# Side-chain requirements of a nanobody against a Campylobacter YopX domain protein

A loop arginine, followed by a glycine, a phenylalanine and another arginine, marks the site considered here on the YopX protein domain-containing protein of Campylobacter. The binder is a 118-residue nanobody. Every structure and effect reported is computed from a modelled interface, not measured.

Target sequence: MKLKDFDFRIADKEKARDYIYHFDPKKFMEKMLIDTSLYETLELELWSGVCDKRGFRIYEGDIIECEAKITGLYKKVRGSVIFKDRCFYVLVNKDIYKLNTLLNIKLLGNIHEKKELLKD

Starting nanobody: QVQLVETGGGLVQAGGSLRLSCATSGFTYSIYLMGWYRQAPGKERELVASIDSEGFRLYADSVKGRFTISRDNAKNTISLEMNSLKPDDTAVYYCNINSYSNPGEENWGQGTQVTVSS

Numbering is sequential along each chain and follows no antibody scheme. The arginine is target Arg54, and all three of the nanobody's complementarity-determining regions (CDRs) initially meet the stretch from there to Arg57. Each mutant is built on, and compared with, the best design so far, called the working design.

## 1. L58D

The predicted result of L58D, in CDR2, is a large setback. Binder Leu58 rests against target Gly55, whereas the mutant cannot be placed reliably on the target. Glycine leaves its backbone open to a nonpolar neighbour, and an aspartate there would probably shed water without adequate compensation.

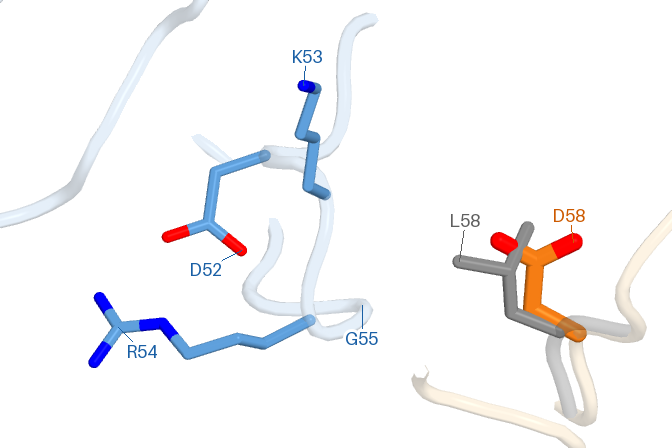
L58D overlaid on the earlier pose near target Lys53, Arg54 and Gly55, with the old side chain gray, the new one orange and the target blue. Each close-up shows one of several predicted models, with close polar atoms joined by dashes; the description keeps to bonds found in a majority of the models.

## 2. Y100K

Predicted affinity after Y100K, in CDR3, stands below that of the working design. Binder Tyr100 lies against target Phe56, Tyr59 and Leu107 and hydrogen-bonds to the backbone of Arg57. The mutant has no dependable binding geometry, but a flexible, charged lysine is presumably a poor substitute for a broad ring among these aromatic and aliphatic groups.

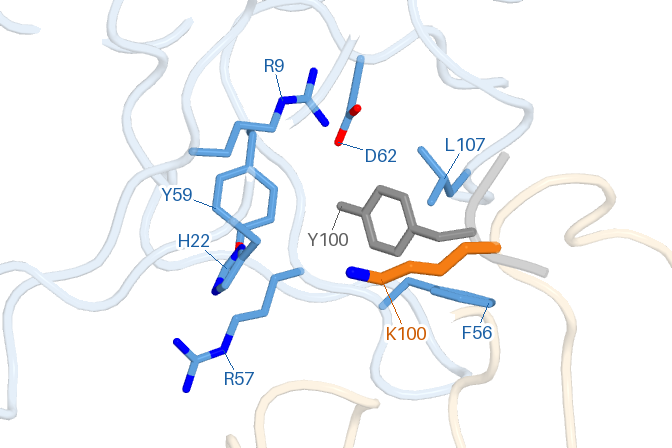
Y100K among target Phe56, Arg57, Tyr59 and Leu107.

## 3. S101Y

With S101Y in CDR3, the modelled complex is likely looser than with the working design. Binder Ser101 hydrogen-bonds to target Glu113, and the mutant's placement is uncertain. Tyrosine also has a hydroxyl, but carries it much farther from the backbone, perhaps too far for the same bond.

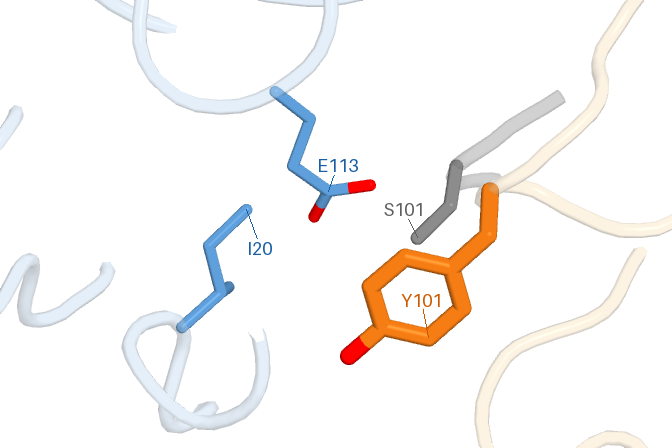
S101Y with target Ile20 and Glu113.

## 4. I31N

Mutant I31N, in CDR1, shows a computed gain in affinity. Binder Ile31 contacts target Ile20 and His22, while asparagine only grazes Ile20. Reduced contact does not itself explain the gain, although a small polar residue may suit this edge of the site. The replacement is carried forward.

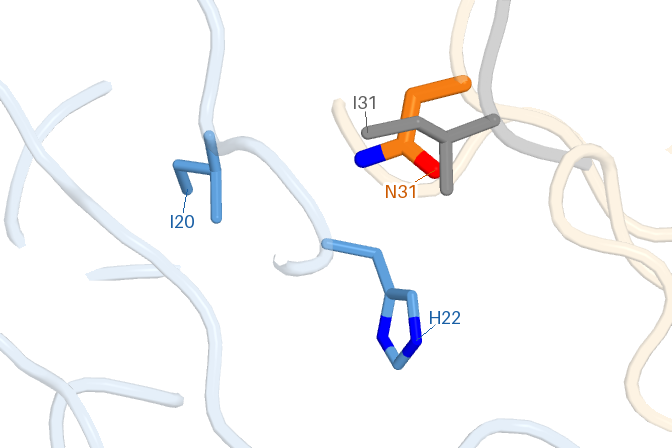
I31N beside target Ile20 and His22.

## 5. D52E

With D52E in CDR2, the binder is predicted to underperform the working design. Both aspartate and glutamate form a salt bridge with target Arg57, so the contacts leave the loss unexplained. Preserving a charge pair does not guarantee an equivalent result.

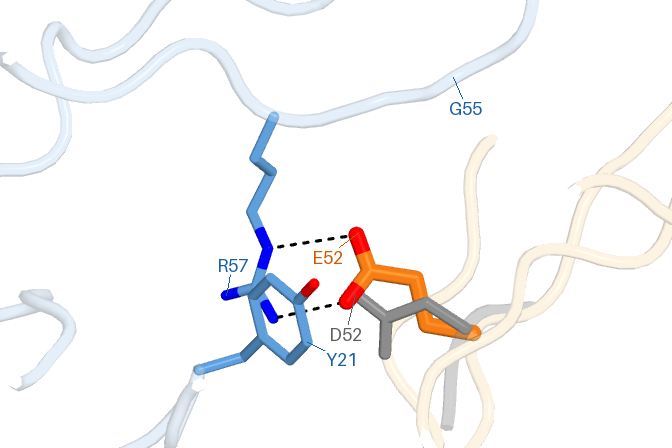
D52E near target Tyr21, Gly55 and Arg57.

## 6. G104E

G104E, in CDR3, amounts to a predicted improvement. Binder Gly104 has no persistent partner, whereas glutamate forms a salt bridge with target Lys106 and leans on Leu108. The side chain plausibly suits this strand in two ways, offering its carboxylate to the lysine and its methylenes to the leucine. Glu104 joins Asn31 in the working design.

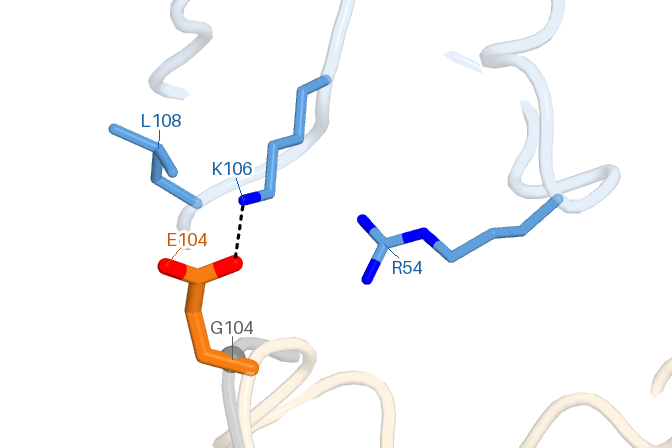
G104E with target Arg54, Lys106 and Leu108.

## 7. N31V/F56K/S99M

After N31V/F56K/S99M, which alters every CDR, expected affinity falls far below that of the working design. Binder Phe56 sits against target Trp47, Cys51 and Arg57; lysine retains only Arg57 and brings like charges together. Binder Val31 meets target His22, and Met99, like the serine before it, just brushes target Phe56. Binder Tyr100 also reaches His22, while Ser101 loses its bond to target Glu113. Repulsion is a reasonable suspect, but no replacement is isolated here.

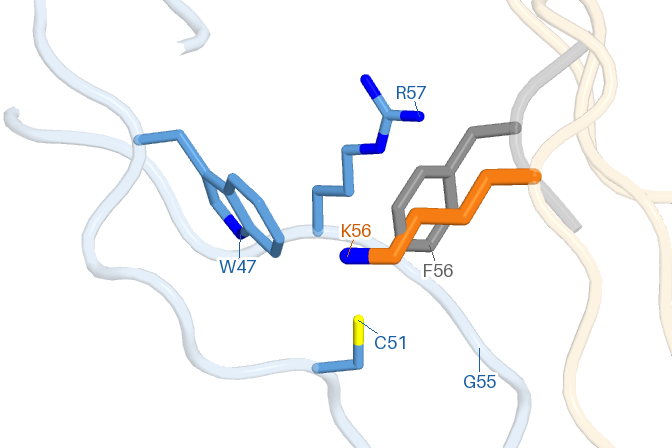
F56K among target Trp47, Cys51, Gly55 and Arg57.

## 8. L33D

The complex bearing L33D, in CDR1, is predicted to be far looser than that of the working design. Binder Leu33 covers target Arg54, Gly55 and Phe56, and no trustworthy arrangement emerges for the mutant. Despite the nearby arginine, burying a carboxylate against a phenyl ring and backbone probably costs more than any attraction repays.

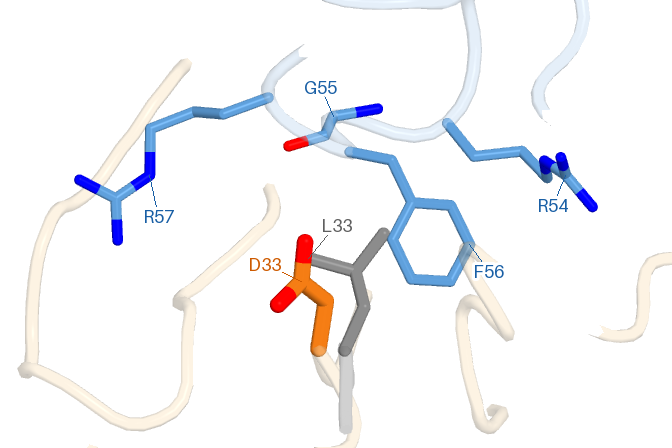
L33D overlaid on the earlier pose beside target Arg54, Gly55, Phe56 and Arg57.

## 9. F56S

Mutant F56S, in CDR2, registers a loss in modelled affinity. Serine trades the ring's packing against target Trp47, Cys51 and Arg57 for a hydrogen bond to Arg57, and binder Asp52 loses its salt bridge to that arginine. The new polar contact apparently cannot make up for the aromatic surface and the charge pair.

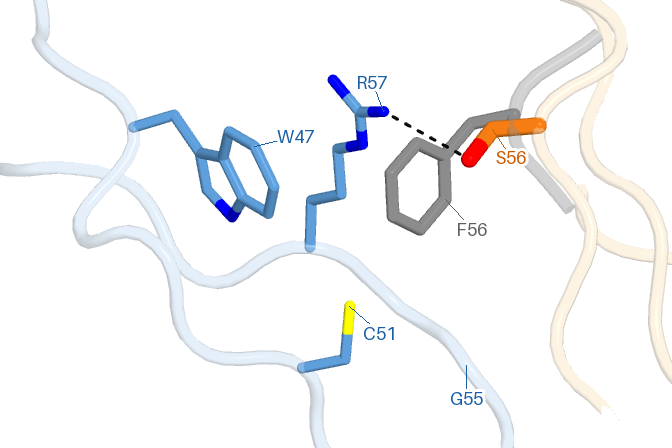
F56S with target Trp47, Cys51 and Arg57.

## 10. S101G

Carrying S101G in CDR3, the binder is expected to underperform the working design. The hydrogen bond to target Glu113 disappears, leaving only faint contact with Glu113 and Lys114, although binder Tyr100 gains a bond to the backbone of target Arg57. Together with S101Y, this suggests that the position needs a hydroxyl on a short side chain.

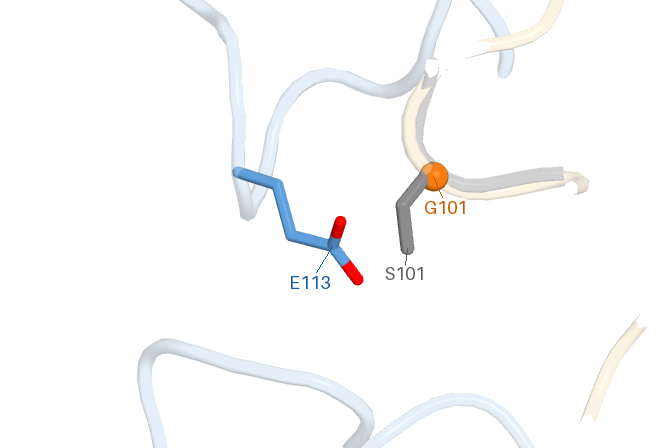
S101G beside target Glu113.

## 11. S50N

For S50N, in CDR2, the prediction is a large setback. Asparagine keeps serine's hydrogen bond to the backbone of target Arg54, and binder Tyr100 gains one to that of target Arg57. However, binder Leu33 and framework Leu47 both part from Arg54, and binder Asp52 loses its salt bridge to Arg57. The larger amide may wedge its neighbours away from the loop.

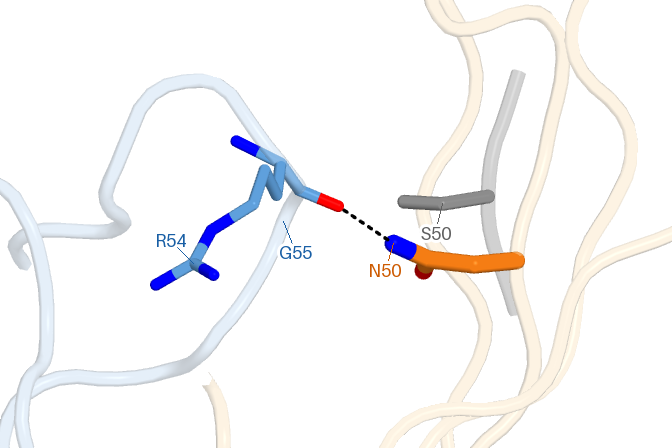
S50N next to target Arg54 and Gly55.

## 12. P103Y

Computed affinity after P103Y, in CDR3, lies far below that of the working design. Binder Pro103 nestles among target Phe56, Leu107 and Leu108, while its backbone hydrogen-bonds to Arg54. The mutant settles into no convincing position, possibly because tyrosine is too bulky and lacks proline's restraint on the loop.

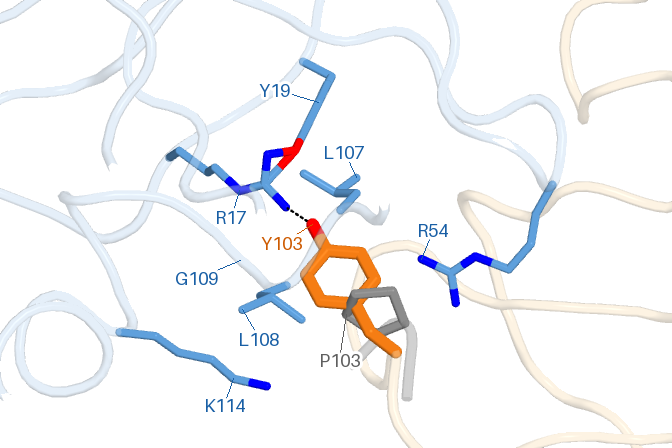
P103Y among target Arg54, Leu107, Leu108 and Gly109.

## 13. D52E/E54P/N98G

With D52E/E54P/N98G, spanning CDR2 and CDR3, the modelled complex is likely tighter than with the working design. Binder Glu52 keeps the salt bridge to target Arg57 and adds a hydrogen bond to His22. Binder Pro54 extends its predecessor's contact with target His22 to Phe23 and Asp24. Binder Gly98 merely skims target Arg54 and Phe56, where asparagine lay against the ring.

The interface also shifts elsewhere. Framework Tyr37 now lies against target Arg54 and bonds to its backbone, as binder Leu33 and Ser50 release that residue, and target Cys51 passes from binder Phe56 to Leu58. Since D52E alone is unfavourable in an earlier background, the gain probably depends on the other replacements or on the combination. All three are retained.

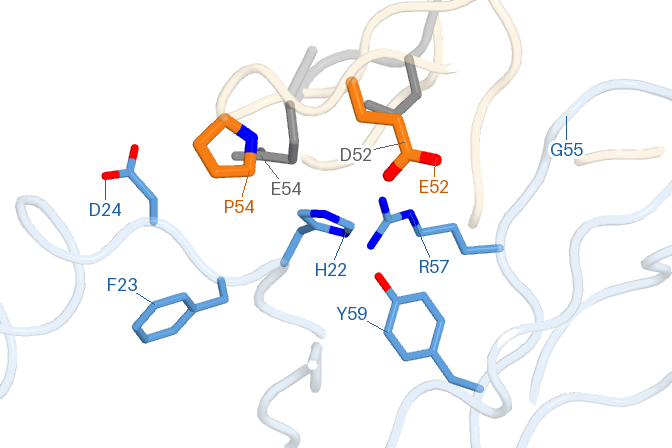
D52E/E54P with target His22, Phe23, Asp24 and Arg57.

## 14. S99D

Mutant S99D, in CDR3, yields a gain in predicted affinity. Serine and aspartate alike make only marginal contact with target Phe56, so the contacts offer no explanation. Longer-range attraction to the site's basic residues, or an effect on loop shape, is conceivable. Asp99 enters the working design.

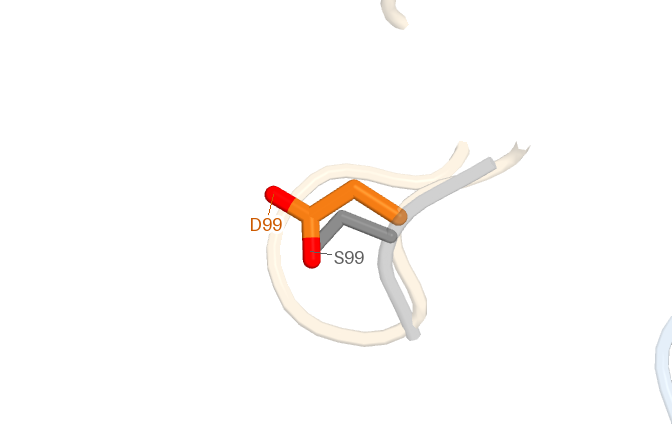
S99D, with no target residue near enough to be drawn.

## 15. N102Q

The binder with N102Q, in CDR3, is predicted to fare worse than the working design. Either amide hydrogen-bonds to target Lys114, and no change in contacts accounts for the difference. Glutamine may simply have more flexibility to give up for the same bond.

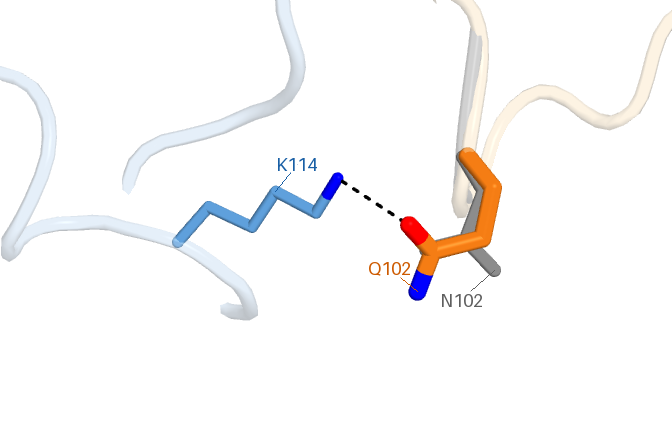
N102Q beside target Lys114.

## 16. N31Y/E52D/L58F

The computed outcome of N31Y/E52D/L58F, across CDR1 and CDR2, is a setback. Binder Tyr31 exchanges contact with target Tyr21 for packing against His22 and a hydrogen bond to Tyr59. Binder Asp52 loses glutamate's bond to target His22 and scarcely reaches Arg57, while binder Phe58 gives up leucine's contact with target Cys51.

Binder Pro54 gains contact with target His22, but binder Phe56 leaves target Trp47, and the backbones of binder Ile97 and Glu105 lose their bonds to target Arg54. The loss cannot be assigned to any single replacement.

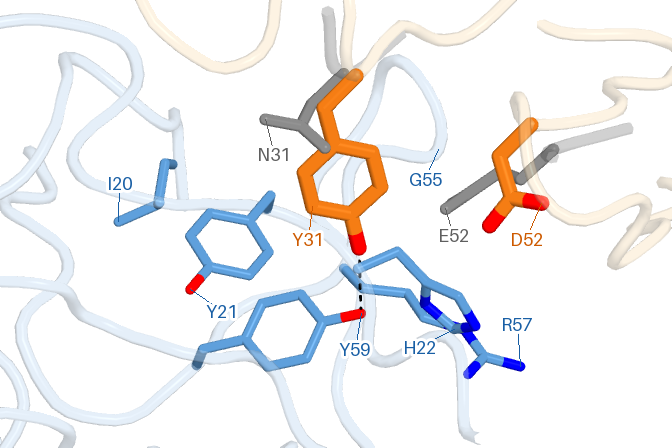
N31Y/E52D near target Tyr21, His22, Arg57 and Tyr59.

## 17. N31I

Modelled affinity after N31I, which restores the original CDR1 residue, stands below that of the working design. Binder Asn31 rests on target Tyr21, and isoleucine contacts both Tyr21 and His22. Asparagine is thus preferred in two backgrounds despite touching less, which hints that polarity or local conformation matters more here than added packing.

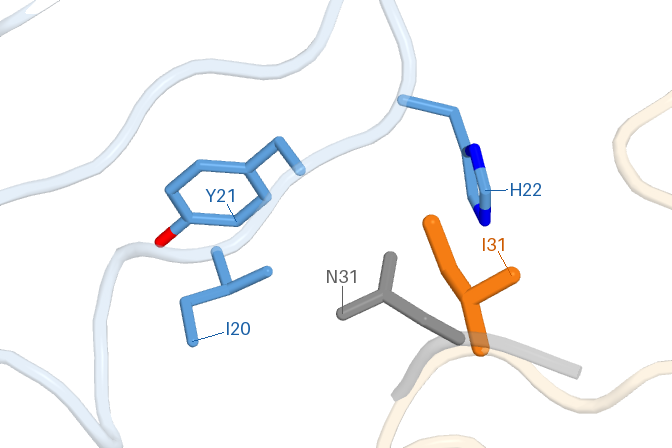
N31I with target Ile20, Tyr21 and His22.

## 18. P103L

The complex bearing P103L, in CDR3, is expected to be far looser than that of the working design. Leucine still meets target Phe56, Leu107 and Leu108, but loses Gly109 and the backbone bond to Arg54. Binder Ile97, Ser101 and Asn102 also lose their hydrogen bonds to target Arg54, Glu113 and Lys114, respectively. A new salt bridge from binder Glu106 to Arg54 does not compensate. Such widespread losses suggest that proline shapes the whole loop, consistent with P103Y.

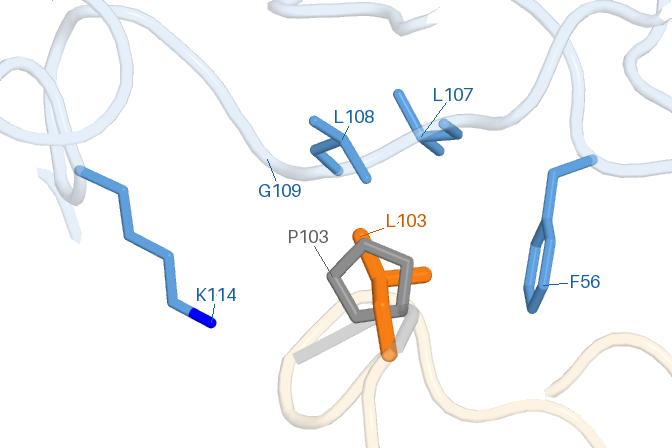
P103L among target Phe56, Leu107, Leu108, Gly109 and Lys114.

## The resulting design and the target's preferences

The best design overall is the mutant from section 14, carrying I31N/D52E/E54P/N98G/S99D/G104E. It is predicted to bind far better than the starting nanobody, although confidence in its modelled interface is only moderate.

Final sequence: QVQLVETGGGLVQAGGSLRLSCATSGFTYSNYLMGWYRQAPGKERELVASIESPGFRLYADSVKGRFTISRDNAKNTISLEMNSLKPDDTAVYYCNIGDYSNPEEENWGQGTQVTVSS

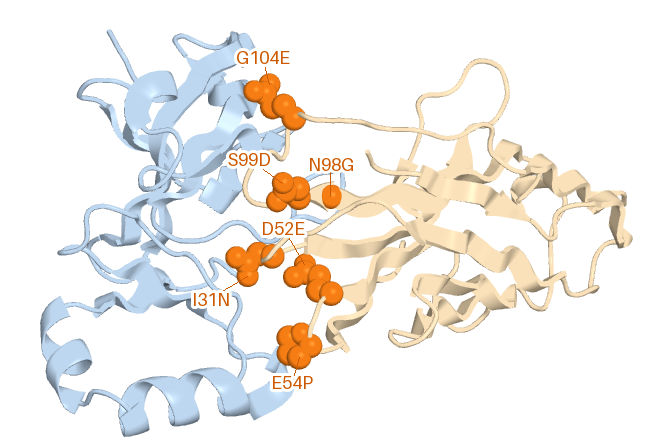
The final complex, with the target pale blue, the binder pale orange and side chains that differ from the start as orange spheres.

The predictions favour a binder that covers the target loop from Arg54 to Arg57, and its surroundings, with nonpolar surface: leucines at binder positions 33 and 58, and aromatic rings at 56 and 100. Target Arg54 is held by framework Tyr37 and Leu47, by binder Asn96 and by the CDR3 backbone, whose shape appears to depend on Pro103. Nearby, short polar side chains are preferred, with binder Ser101 bonding to target Glu113 and binder Asn102 to target Lys114.

At the binder's periphery, the predictions favour asparagine at 31 and acids at 99 and 104, although Glu104 ultimately keeps its contact with target Leu108 without the salt bridge. Binder Glu52, Pro54 and Gly98 are supported only as a set. The same predictions argue against introducing charge at the nonpolar positions, enlarging binder residues 50, 101 or 102, removing the ring at 56 or the hydroxyl at 101, and replacing Pro103.